The target is a FAS1 domain-containing protein, possibly a single domain of it, and the site is a largely helical surface where small and nonpolar side chains lie beside a few aspartates. Nobody has measured binding here: every structure and outcome is a computed prediction.

Target sequence: MATIVETAVSAGSFTTLVAAVTAADLVDTLNGDGPFTVFAPTDEAFAALPQGTVDALLADIPKLTEILTFHVVAGAVHAADVTDGLAAATVNGKELHFSTADGVTVNGAKVVTADIVCDNGVIHVIDAVLLP

Starting minibinder: DSELYMMSEEELRQLAIREIRDLIAYIEREESKMSSQTQAIFRMIKRFLNKKLRKANSMSKMELIHLIQKVRINQTVVQQLVNQ

Predicted starting complex, target first:
């Protein structure tokens, strides 16, 4: 079974996320023992950001790191663990807020594929980038 | 993977430098053909590669192994983008 990073690479739809994690020097962290839960935006989710956002983050690695670690929860959070109104602390220290009113959302981003199990945690695929 | 652990520190350093330089060259050949979104991704990867190229001469054996693994992750990402 593959790590979170290996799984994201092999899926082929997370190229922006993998490149951003690389630029922020977070690959070794995310290959750690975990368990981690990663809310992974698709490439389409990144493309929906305002023009120039990705380049601006490249010029501000501390901000990029803050955003990326907002997508990571220490621990395994499975879809079955999510109750309406759940809040979970992220690695950057801020909370994610879940809703089950219309499928599962996290800070308003829809979870489009849940519970991708990896060697060191879980990936949930989301349709929007989470901004702290 | 296991092959990297059997290599000397200097062999690893030369391998890392070679793979980094080859990937940068490949990106630079392909990037003008790509969408603006892909070009932004390539800039992220090149930032990482250039930073590590400057540091390669001071890295330990374990740092070099982890670097090669990360370079190979990004080789895969670049190839995926070029093939789309």
């Amino acid at each position: 079974m593959a790590t979170i990073v290996e799984t994201a690479v092999s899926a082929g739809s997370f190229t922006t996320l993998v490149a951003a994690v690389t630029a922020a020097d977070l690959v070794d962290t995310l290959n750690g023992d975990g368990p981690f839960t990663v809310f992974a935006p698709t490439d389409e989710a990144f493309a929906a950001l305002p023009q120039g956002t990705v380049d601006a983050l490249l010029a501000d690695i501390p901000k990029l790191t803050e955003i990326l670690t907002f997508h990571v929860v220490a621990g395994a959070v499975h879809a079955a663990d999510v109750t309406d109104g759940l809040a979970a602390a992220t690695v950057n220290g801020k909370e994610l807020h879940f809703s089950t009113a219309d499928g599962v959302t996290v800070n308003g981003a829809k979870v489009v594929t849940a519970d991708i199990v990896c060697d060191n945690g879980v990936i949930h695929v989301i349709d929007a980038v989470l901004l702290p | 993977d296991s092959e990297l652990y059997m290599m000397s520190e200097e062999e690893l350093r030369q391998l890392a430098i070679r793979e980094i330089r080859d990937l940068i060259a490949y990106i630079e050949r392909e990037e003008s053909k790509m969408s603006s979104q892909t070009q932004a991704i390539f800039r992220m990867i090149k930032r990482f590669l250039n930073k590590k190229l400057r540091k390669a001469n001071s890295m330990s054996k374990m740092e070099l192994i982890h670097l090669i693994q990360k370079v190979r992750i990004n080789q895969t990402v670049v190839q995926q983008l070029v093939n789309q």

The binder meets the target through its helices 3 and 4. From helix 3, M44 lies against the target's A19, A20, V54 and L58, while R43 forms a salt bridge with target D55, and K51 and K52 with target D25. Helix 4 runs past the target's V9, T15, T22 and D28. Substitutions always name binder residues. Each design is built on and compared with the reference, the best design so far.

Where do Y26H, Q80R and L81K together belong: stronger binder, weaker binder, or no change?

Result: a stronger predicted binder. Q80 hydrogen-bonds to the backbone of target V9; the longer R80 also bonds to that of S10 and rests against S10 and G12. K81 keeps leucine's contact with target T15, and position 26, on helix 2, has no lasting contact either way. Arginine's reach may help, though it is not isolated. All three substitutions enter the reference.

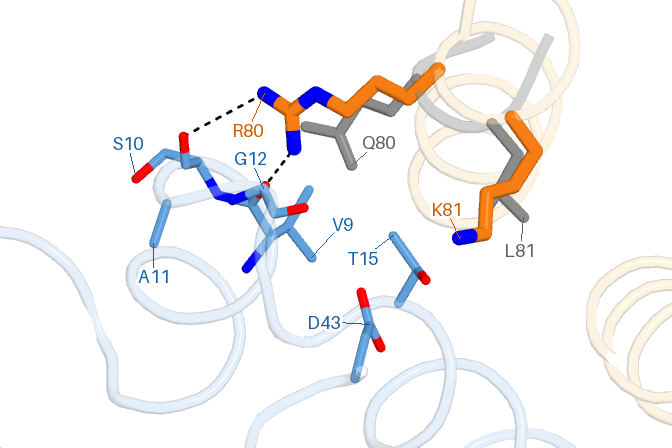
Q80R and L81K near target V9, S10, G12 and T15, with old side chains gray, new ones orange and target residues blue. Each close-up shows one of several predicted models, with close polar atoms joined by dashes; the discussion ignores those that don't recur across predictions.

Would R47M, I73M and N74M tighten or loosen the grip?

Result: loosen it greatly, in the prediction. M47 adds target L58 and M73 adds V5 and V27, while M74 gives up asparagine's hydrogen bond to target T22. Further along helix 4, T76, V77 and R80 each lose an interaction, so the methionines may unsettle that helix.

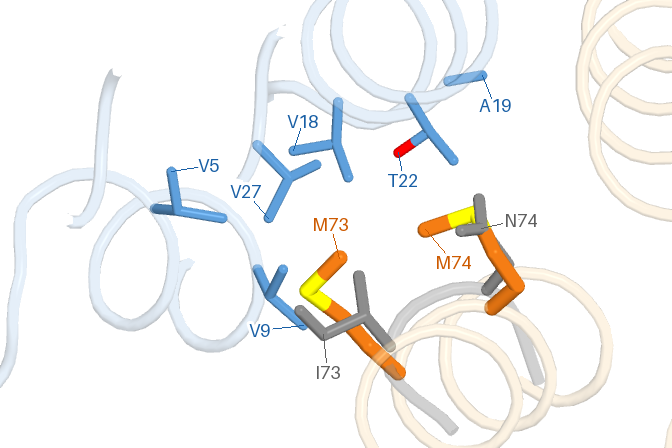
I73M and N74M near target V5, V9, T22 and V27.

Up, down or flat: binding after R43M and M44K?

Result: predicted binding goes far down, and no reliable bound arrangement emerges. Methionine cannot reproduce R43's salt bridge with target D55. Lysine brings a charge to where M44 lay among target A19, A20, A23, V54 and L58, a probable cost because nonpolar groups cannot replace the water around it.

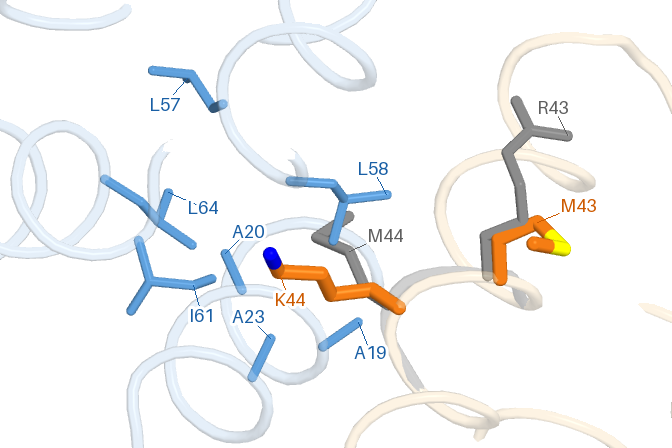
M44K and R43M laid onto the reference pose, near target A19, A20, A23 and L58.

How would you characterise binding with I41V, M44Q and F48Y?

Result: severely impaired in the model, which finds no dependable docking. I41 had touched target T15, T16 and A19, and F48 target T22. Glutamine is close to methionine in size, but its polar amide plausibly suits the nonpolar patch poorly.

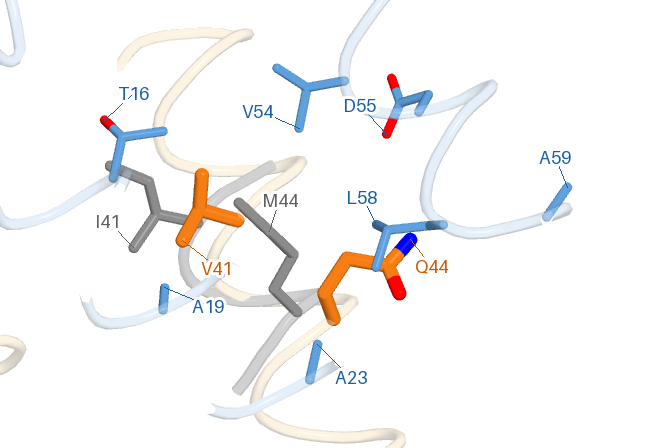
M44Q and I41V laid onto the reference pose, near target T16, A19, A23 and L58.

Any binding penalty from I45V, K70R, I73P and K81L?

Result: yes, a large predicted penalty, with the binder's placement uncertain. The original residues touched target A19, V27 and D28, V9, and T15, respectively. Proline is the natural suspect: lacking a backbone NH, it could disrupt the middle of helix 4.

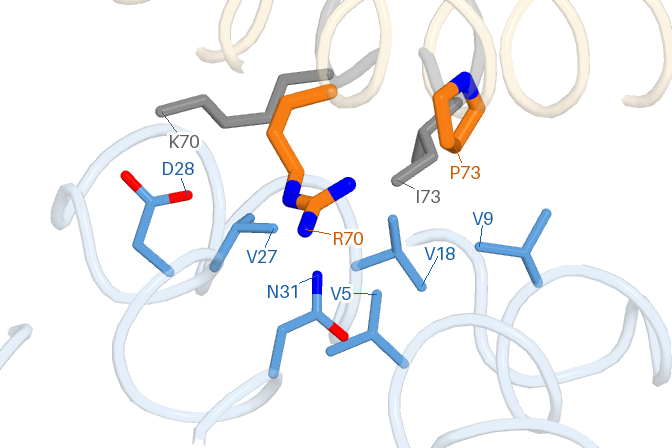
K70R and I73P laid onto the reference pose, near target V9, V27 and D28.

Do Q37Y, A40Y and M44Y make a stronger binder, a weaker one, or no change?

Result: a far weaker predicted binder, without a trustworthy complex. Q37 had bonded to the backbone of target D43, and A40 only grazed target V54, D55 and L58. These bulky rings on one face of helix 3, including one in M44's place, may hold it off the target.

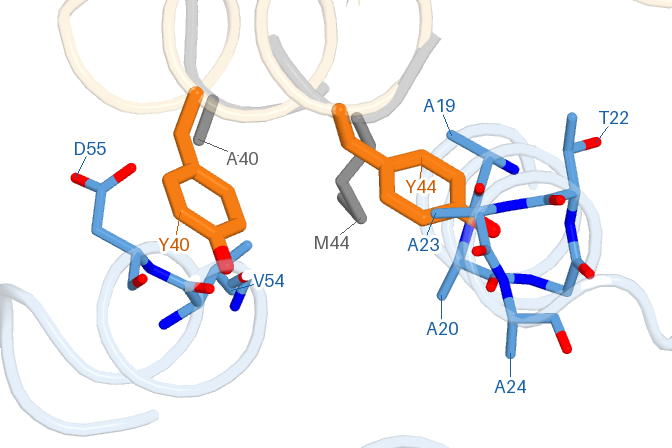
M44Y and A40Y laid onto the reference pose, near target A19, A23, V54 and L58.

Does the grip tighten or loosen with Q37S, M44K, I45F and K51N?

Result: it is expected to loosen sharply, with no settled pose. N51 lacks the charge that paired K51 with target D25, and F45 adds bulk where isoleucine met target A19. Again position 44 offers lysine to a nonpolar patch, a plausible cause among several.

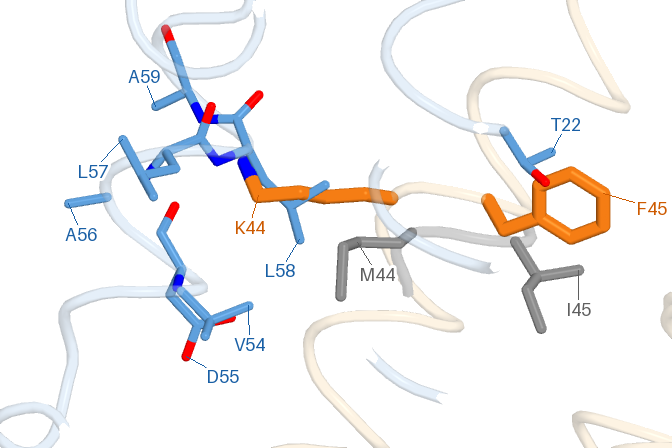
M44K and I45F laid onto the reference pose, near target T22, V54 and L58.

After Q37M, I45V, R47V and K81R, is binding up, down or flat?

Result: far down, as modelled. M37 trades a hydrogen bond for added contact with target F46 and V54, and R81 gains a bond to target T15 and a salt bridge with D43. But V45 now only brushes target A19, and V47 loses target I61. These shorter side chains, also less favorable in helices, may outweigh the gains.

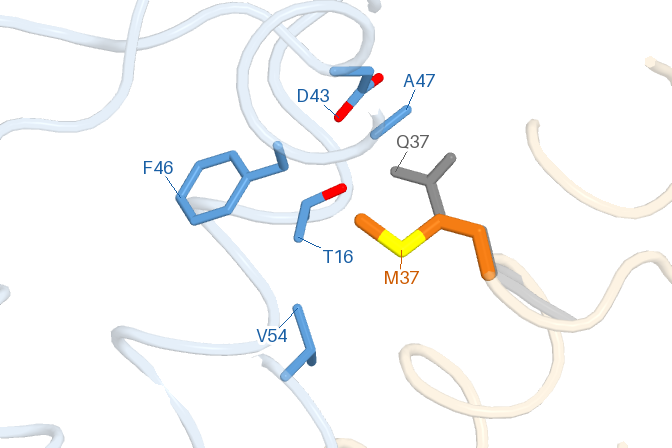
Q37M near target F46, A47 and V54.

What becomes of binding with S36P and N74L?

Result: predicted binding improves. S36 had no regular partner, whereas P36 rests on target Q51 and hydrogen-bonds to it through the backbone. Proline is often comfortable near the start of a helix, as here. L74 exchanges the hydrogen bond to target T22 for nonpolar contact with A19 and T22, so that bond appears dispensable. Both substitutions join the reference, their shares of the gain unknown.

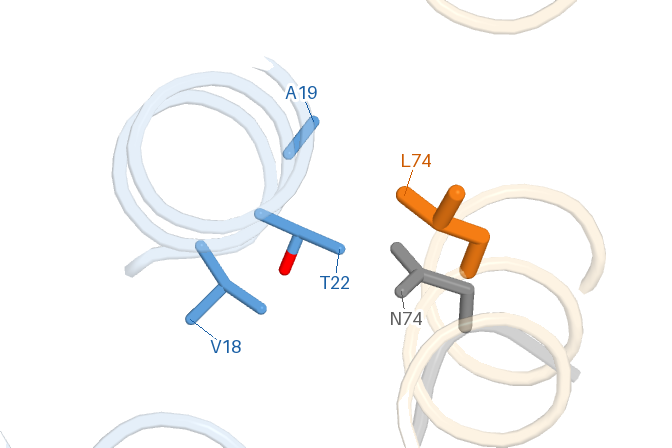
N74L near target V18, A19 and T22.

Is there a binding penalty for P36I, F48D and K52E?

Result: yes, a heavy one in the prediction, which cannot place the binder securely. P36 had met target Q51, F48 had covered target T22 and A23, and K52 had paired with target D25. The new carboxylates would probably repel that aspartate.

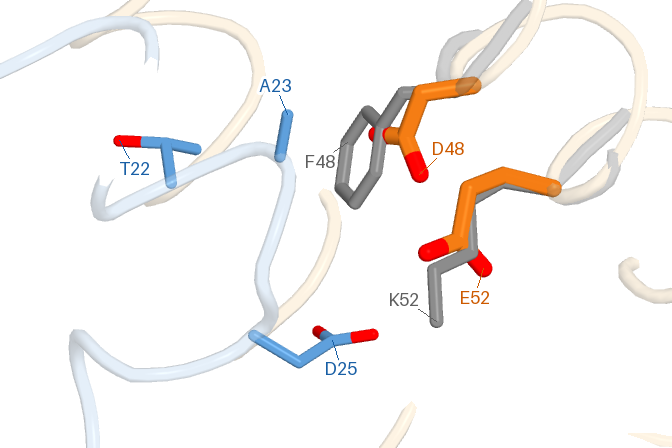
F48D and K52E laid onto the reference pose, near target T22, A23 and D25.

Which bin takes Q37Y, A40L, H66Y and R80S: stronger, weaker or unchanged?

Result: much weaker, by prediction. Y37 leaves target F46, Q51 and V54 for T16 and A47. L40 reaches target V54 and D55, but P36 loses target Q51, suggesting that the added bulk displaces the start of helix 3. S80 falls out of contact, and position 66 still only skims target D28.

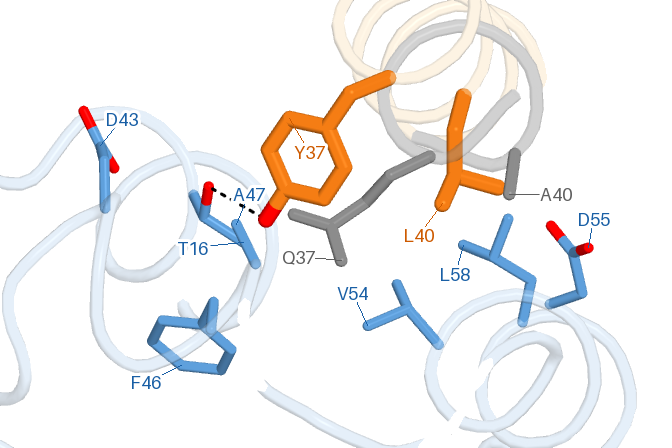
Q37Y and A40L near target T16, A47, V54 and D55.

Would S8T, Q37L, I41V and H66K tighten or loosen the grip?

Result: tighten it, according to the model. L37 replaces glutamine's hydrogen bonds with nonpolar contact across target F46, A47 and V54, a plausible source of the gain. V41 touches target T16 and L58 more lightly than isoleucine did, K66 only grazes target D28, and loop position 8 stays out of contact. All four pass into the reference.

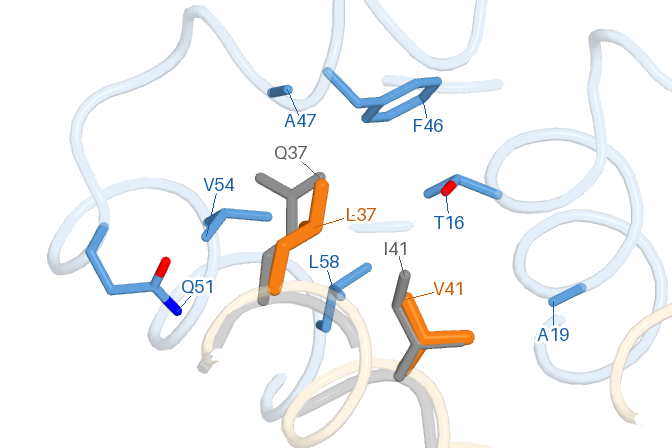
Q37L and I41V near target T16, F46, A47 and V54.

Up, down or flat with L37K, L74E, R80E and K81R?

Result: steeply down in predicted binding. K37 bonds to the backbone of target A47 and L49 but abandons F46 and V54, and E74 loses target A19. E80 drops the bond to target V9, while R81 bridges to target D43. The new polar interactions seem poor compensation for putting charges where the leucines lay.

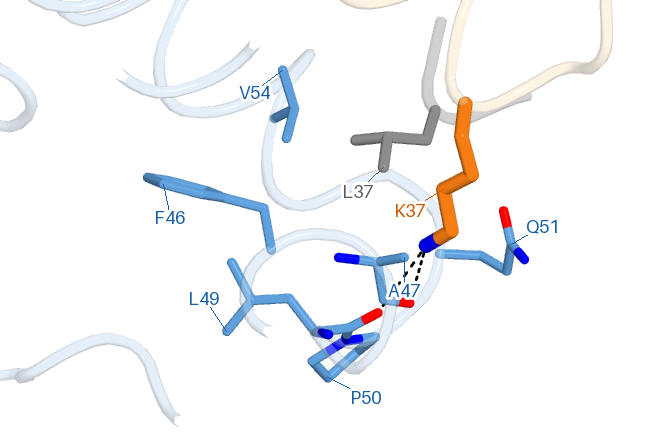
L37K near target F46, A47, L49 and V54.

How would you describe binding after V77F and K81H?

Result: greatly impaired, as computed. F77 shifts from target V18 to A19, and H81 lacks lysine's hydrogen bonds to target T15 and T16. The binder's I45, F48 and I73 also lose contacts, suggesting that the ring is too large and pushes its neighbors away.

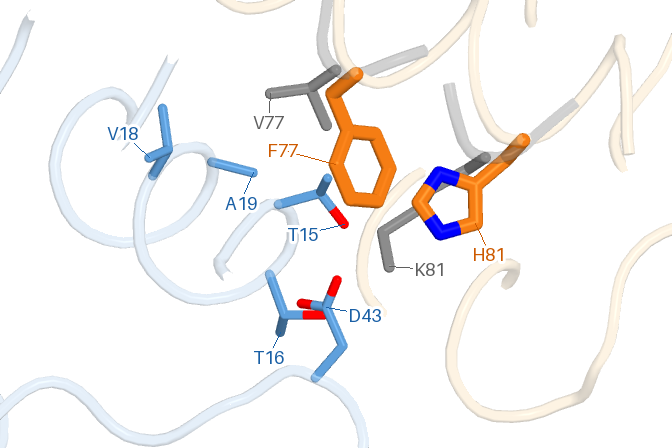
V77F and K81H near target T15, T16, V18 and A19.

Do L37M, K70R, I73V and V77I carry a binding penalty?

Result: yes, a large modelled penalty. M37 loses target A47, and V73 loses target V27. R70 keeps the salt bridge to target D28 but not D25, while I77 retains valine's partners. The binder's P36 and L74 lose contacts too, so even conservative swaps may add up to a poorer fit.

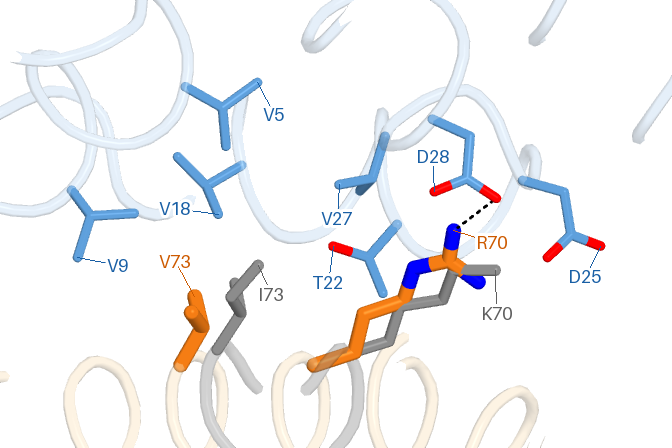
K70R and I73V near target V9, D25, V27 and D28.

Stronger binder, weaker binder or no change with F48P and K52V?

Result: a much weaker binder is predicted. Neither new residue keeps a lasting contact, so the packing on target T22 and A23 and K52's salt bridge to target D25 disappear. Proline may also bend helix 3.

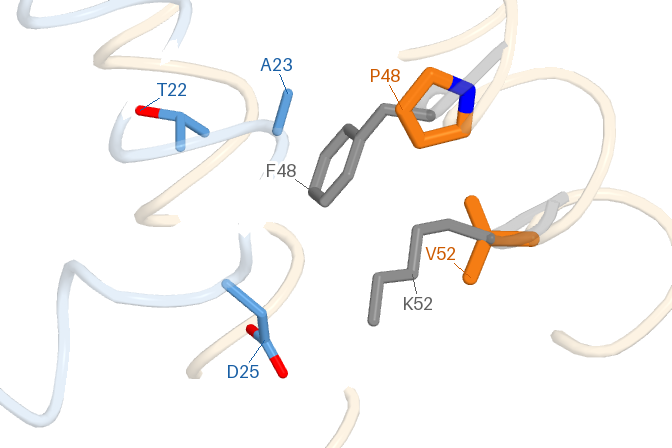
F48P and K52V near target T22, A23 and D25.

Is the grip tighter or looser with I45A, L74I, R80Y and Q84M?

Result: far looser in the prediction. A45 no longer reaches target A19, which may leave a gap. I74 keeps leucine's partners, Y80 bonds to the backbone of target S10 instead of V9, and the terminal M84 loses an already faint contact. The binder's K81 also loses its bond to target T16.

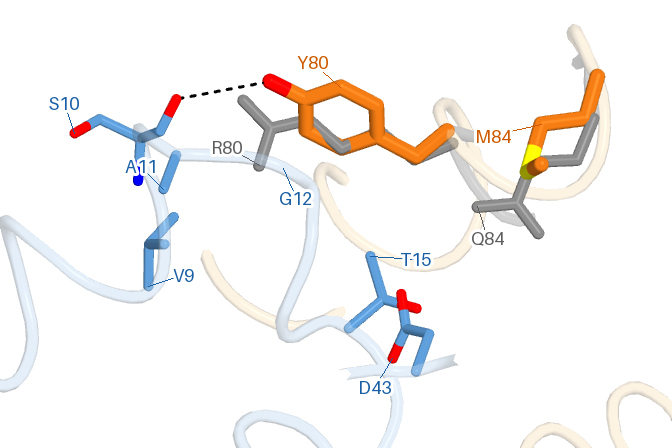
R80Y and Q84M near target V9, S10, T15 and D43.

Does binding go up, down or stay flat after K55A, I68V, R80M and K81L?

Result: roughly flat, as predicted, and the reference stays. Binder positions 55 and 68 have no lasting target contact. M80 and L81 give up the hydrogen bonds to target V9, T15 and T16 but keep the packing around G12 and T15. Covering this surface apparently matters more than bonding to it.

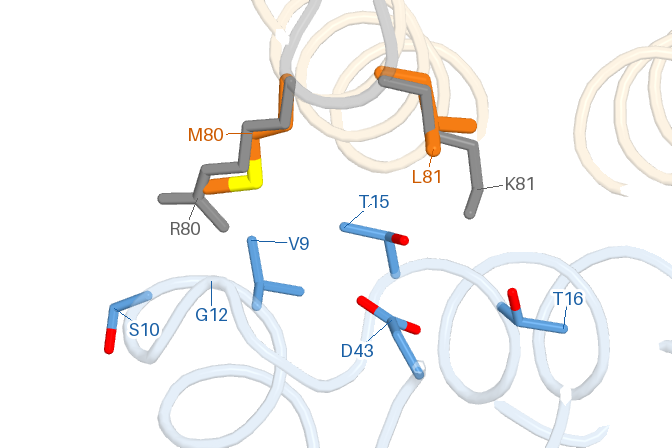
R80M and K81L near target V9, G12, T15 and T16.

How does binding fare with P36S, A40W, R47V and L74M?

Result: it is predicted to be badly impaired. W40 gains target T16, V54 and L58, and M74 adds target A23. However, S36 loses target Q51, V47 loses arginine's bond to the backbone of target L58 and its contact with A59, and the binder's L37 leaves target V54. Tryptophan may make its contacts at its neighbors' expense.

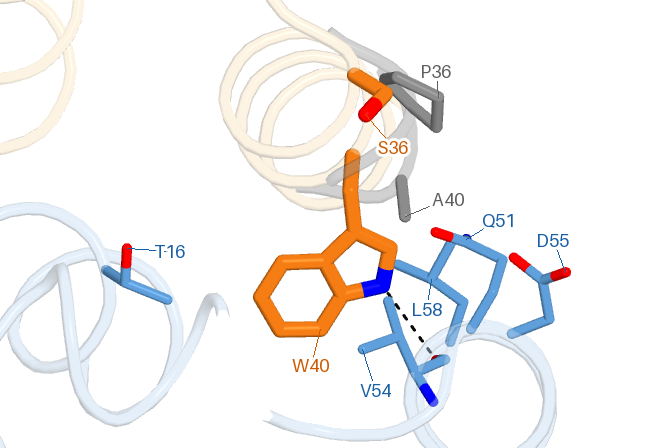
A40W and P36S near target T16, Q51, V54 and L58.

The best design overall carries S8T, Y26H, S36P, Q37L, I41V, H66K, N74L, Q80R and L81K. Its interface is confidently modelled, and it is predicted to bind far better than the starting design.

Final sequence: DSELYMMTEEELRQLAIREIRDLIAHIEREESKMSPLTQAVFRMIKRFLNKKLRKANSMSKMELIKLIQKVRILQTVVQRKVNQ

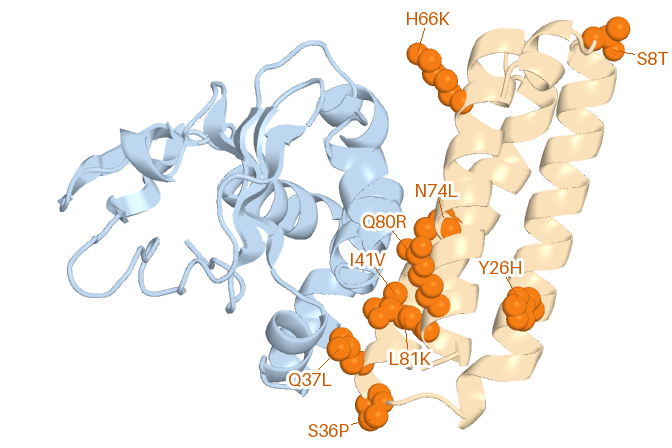
The whole final complex, target pale blue and binder pale orange, with side chains that differ from the start as orange spheres.

What does this target want from a binder? Substitutions always came in groups, so preferences at single positions are inferences. The predictions favor a close-fitting nonpolar center: M44 on the target's A19, A20, A23 and L58, supported by I45 and F48, with I73, L74 and V77 covering target V9, T15, V18, A19, T22 and V27. Every design that replaces M44 loses a reliable pose. At the start of helix 3, they favor P36 against target Q51, L37 against target F46, A47 and V54, and a small residue at 40.

Around the edge, the predictions favor positive charges, R43 for target D55, K52 for D25 and K70 for D25 and D28, along with the long reach of R47. Positions 80 and 81 accept either the arginine and lysine pair or methionine and leucine. They disfavor polar or charged groups in the center, acids near target D25, large rings at 37, 40, 44 or 77, shorter side chains at 45 or 47, and proline in the middle of either binding helix.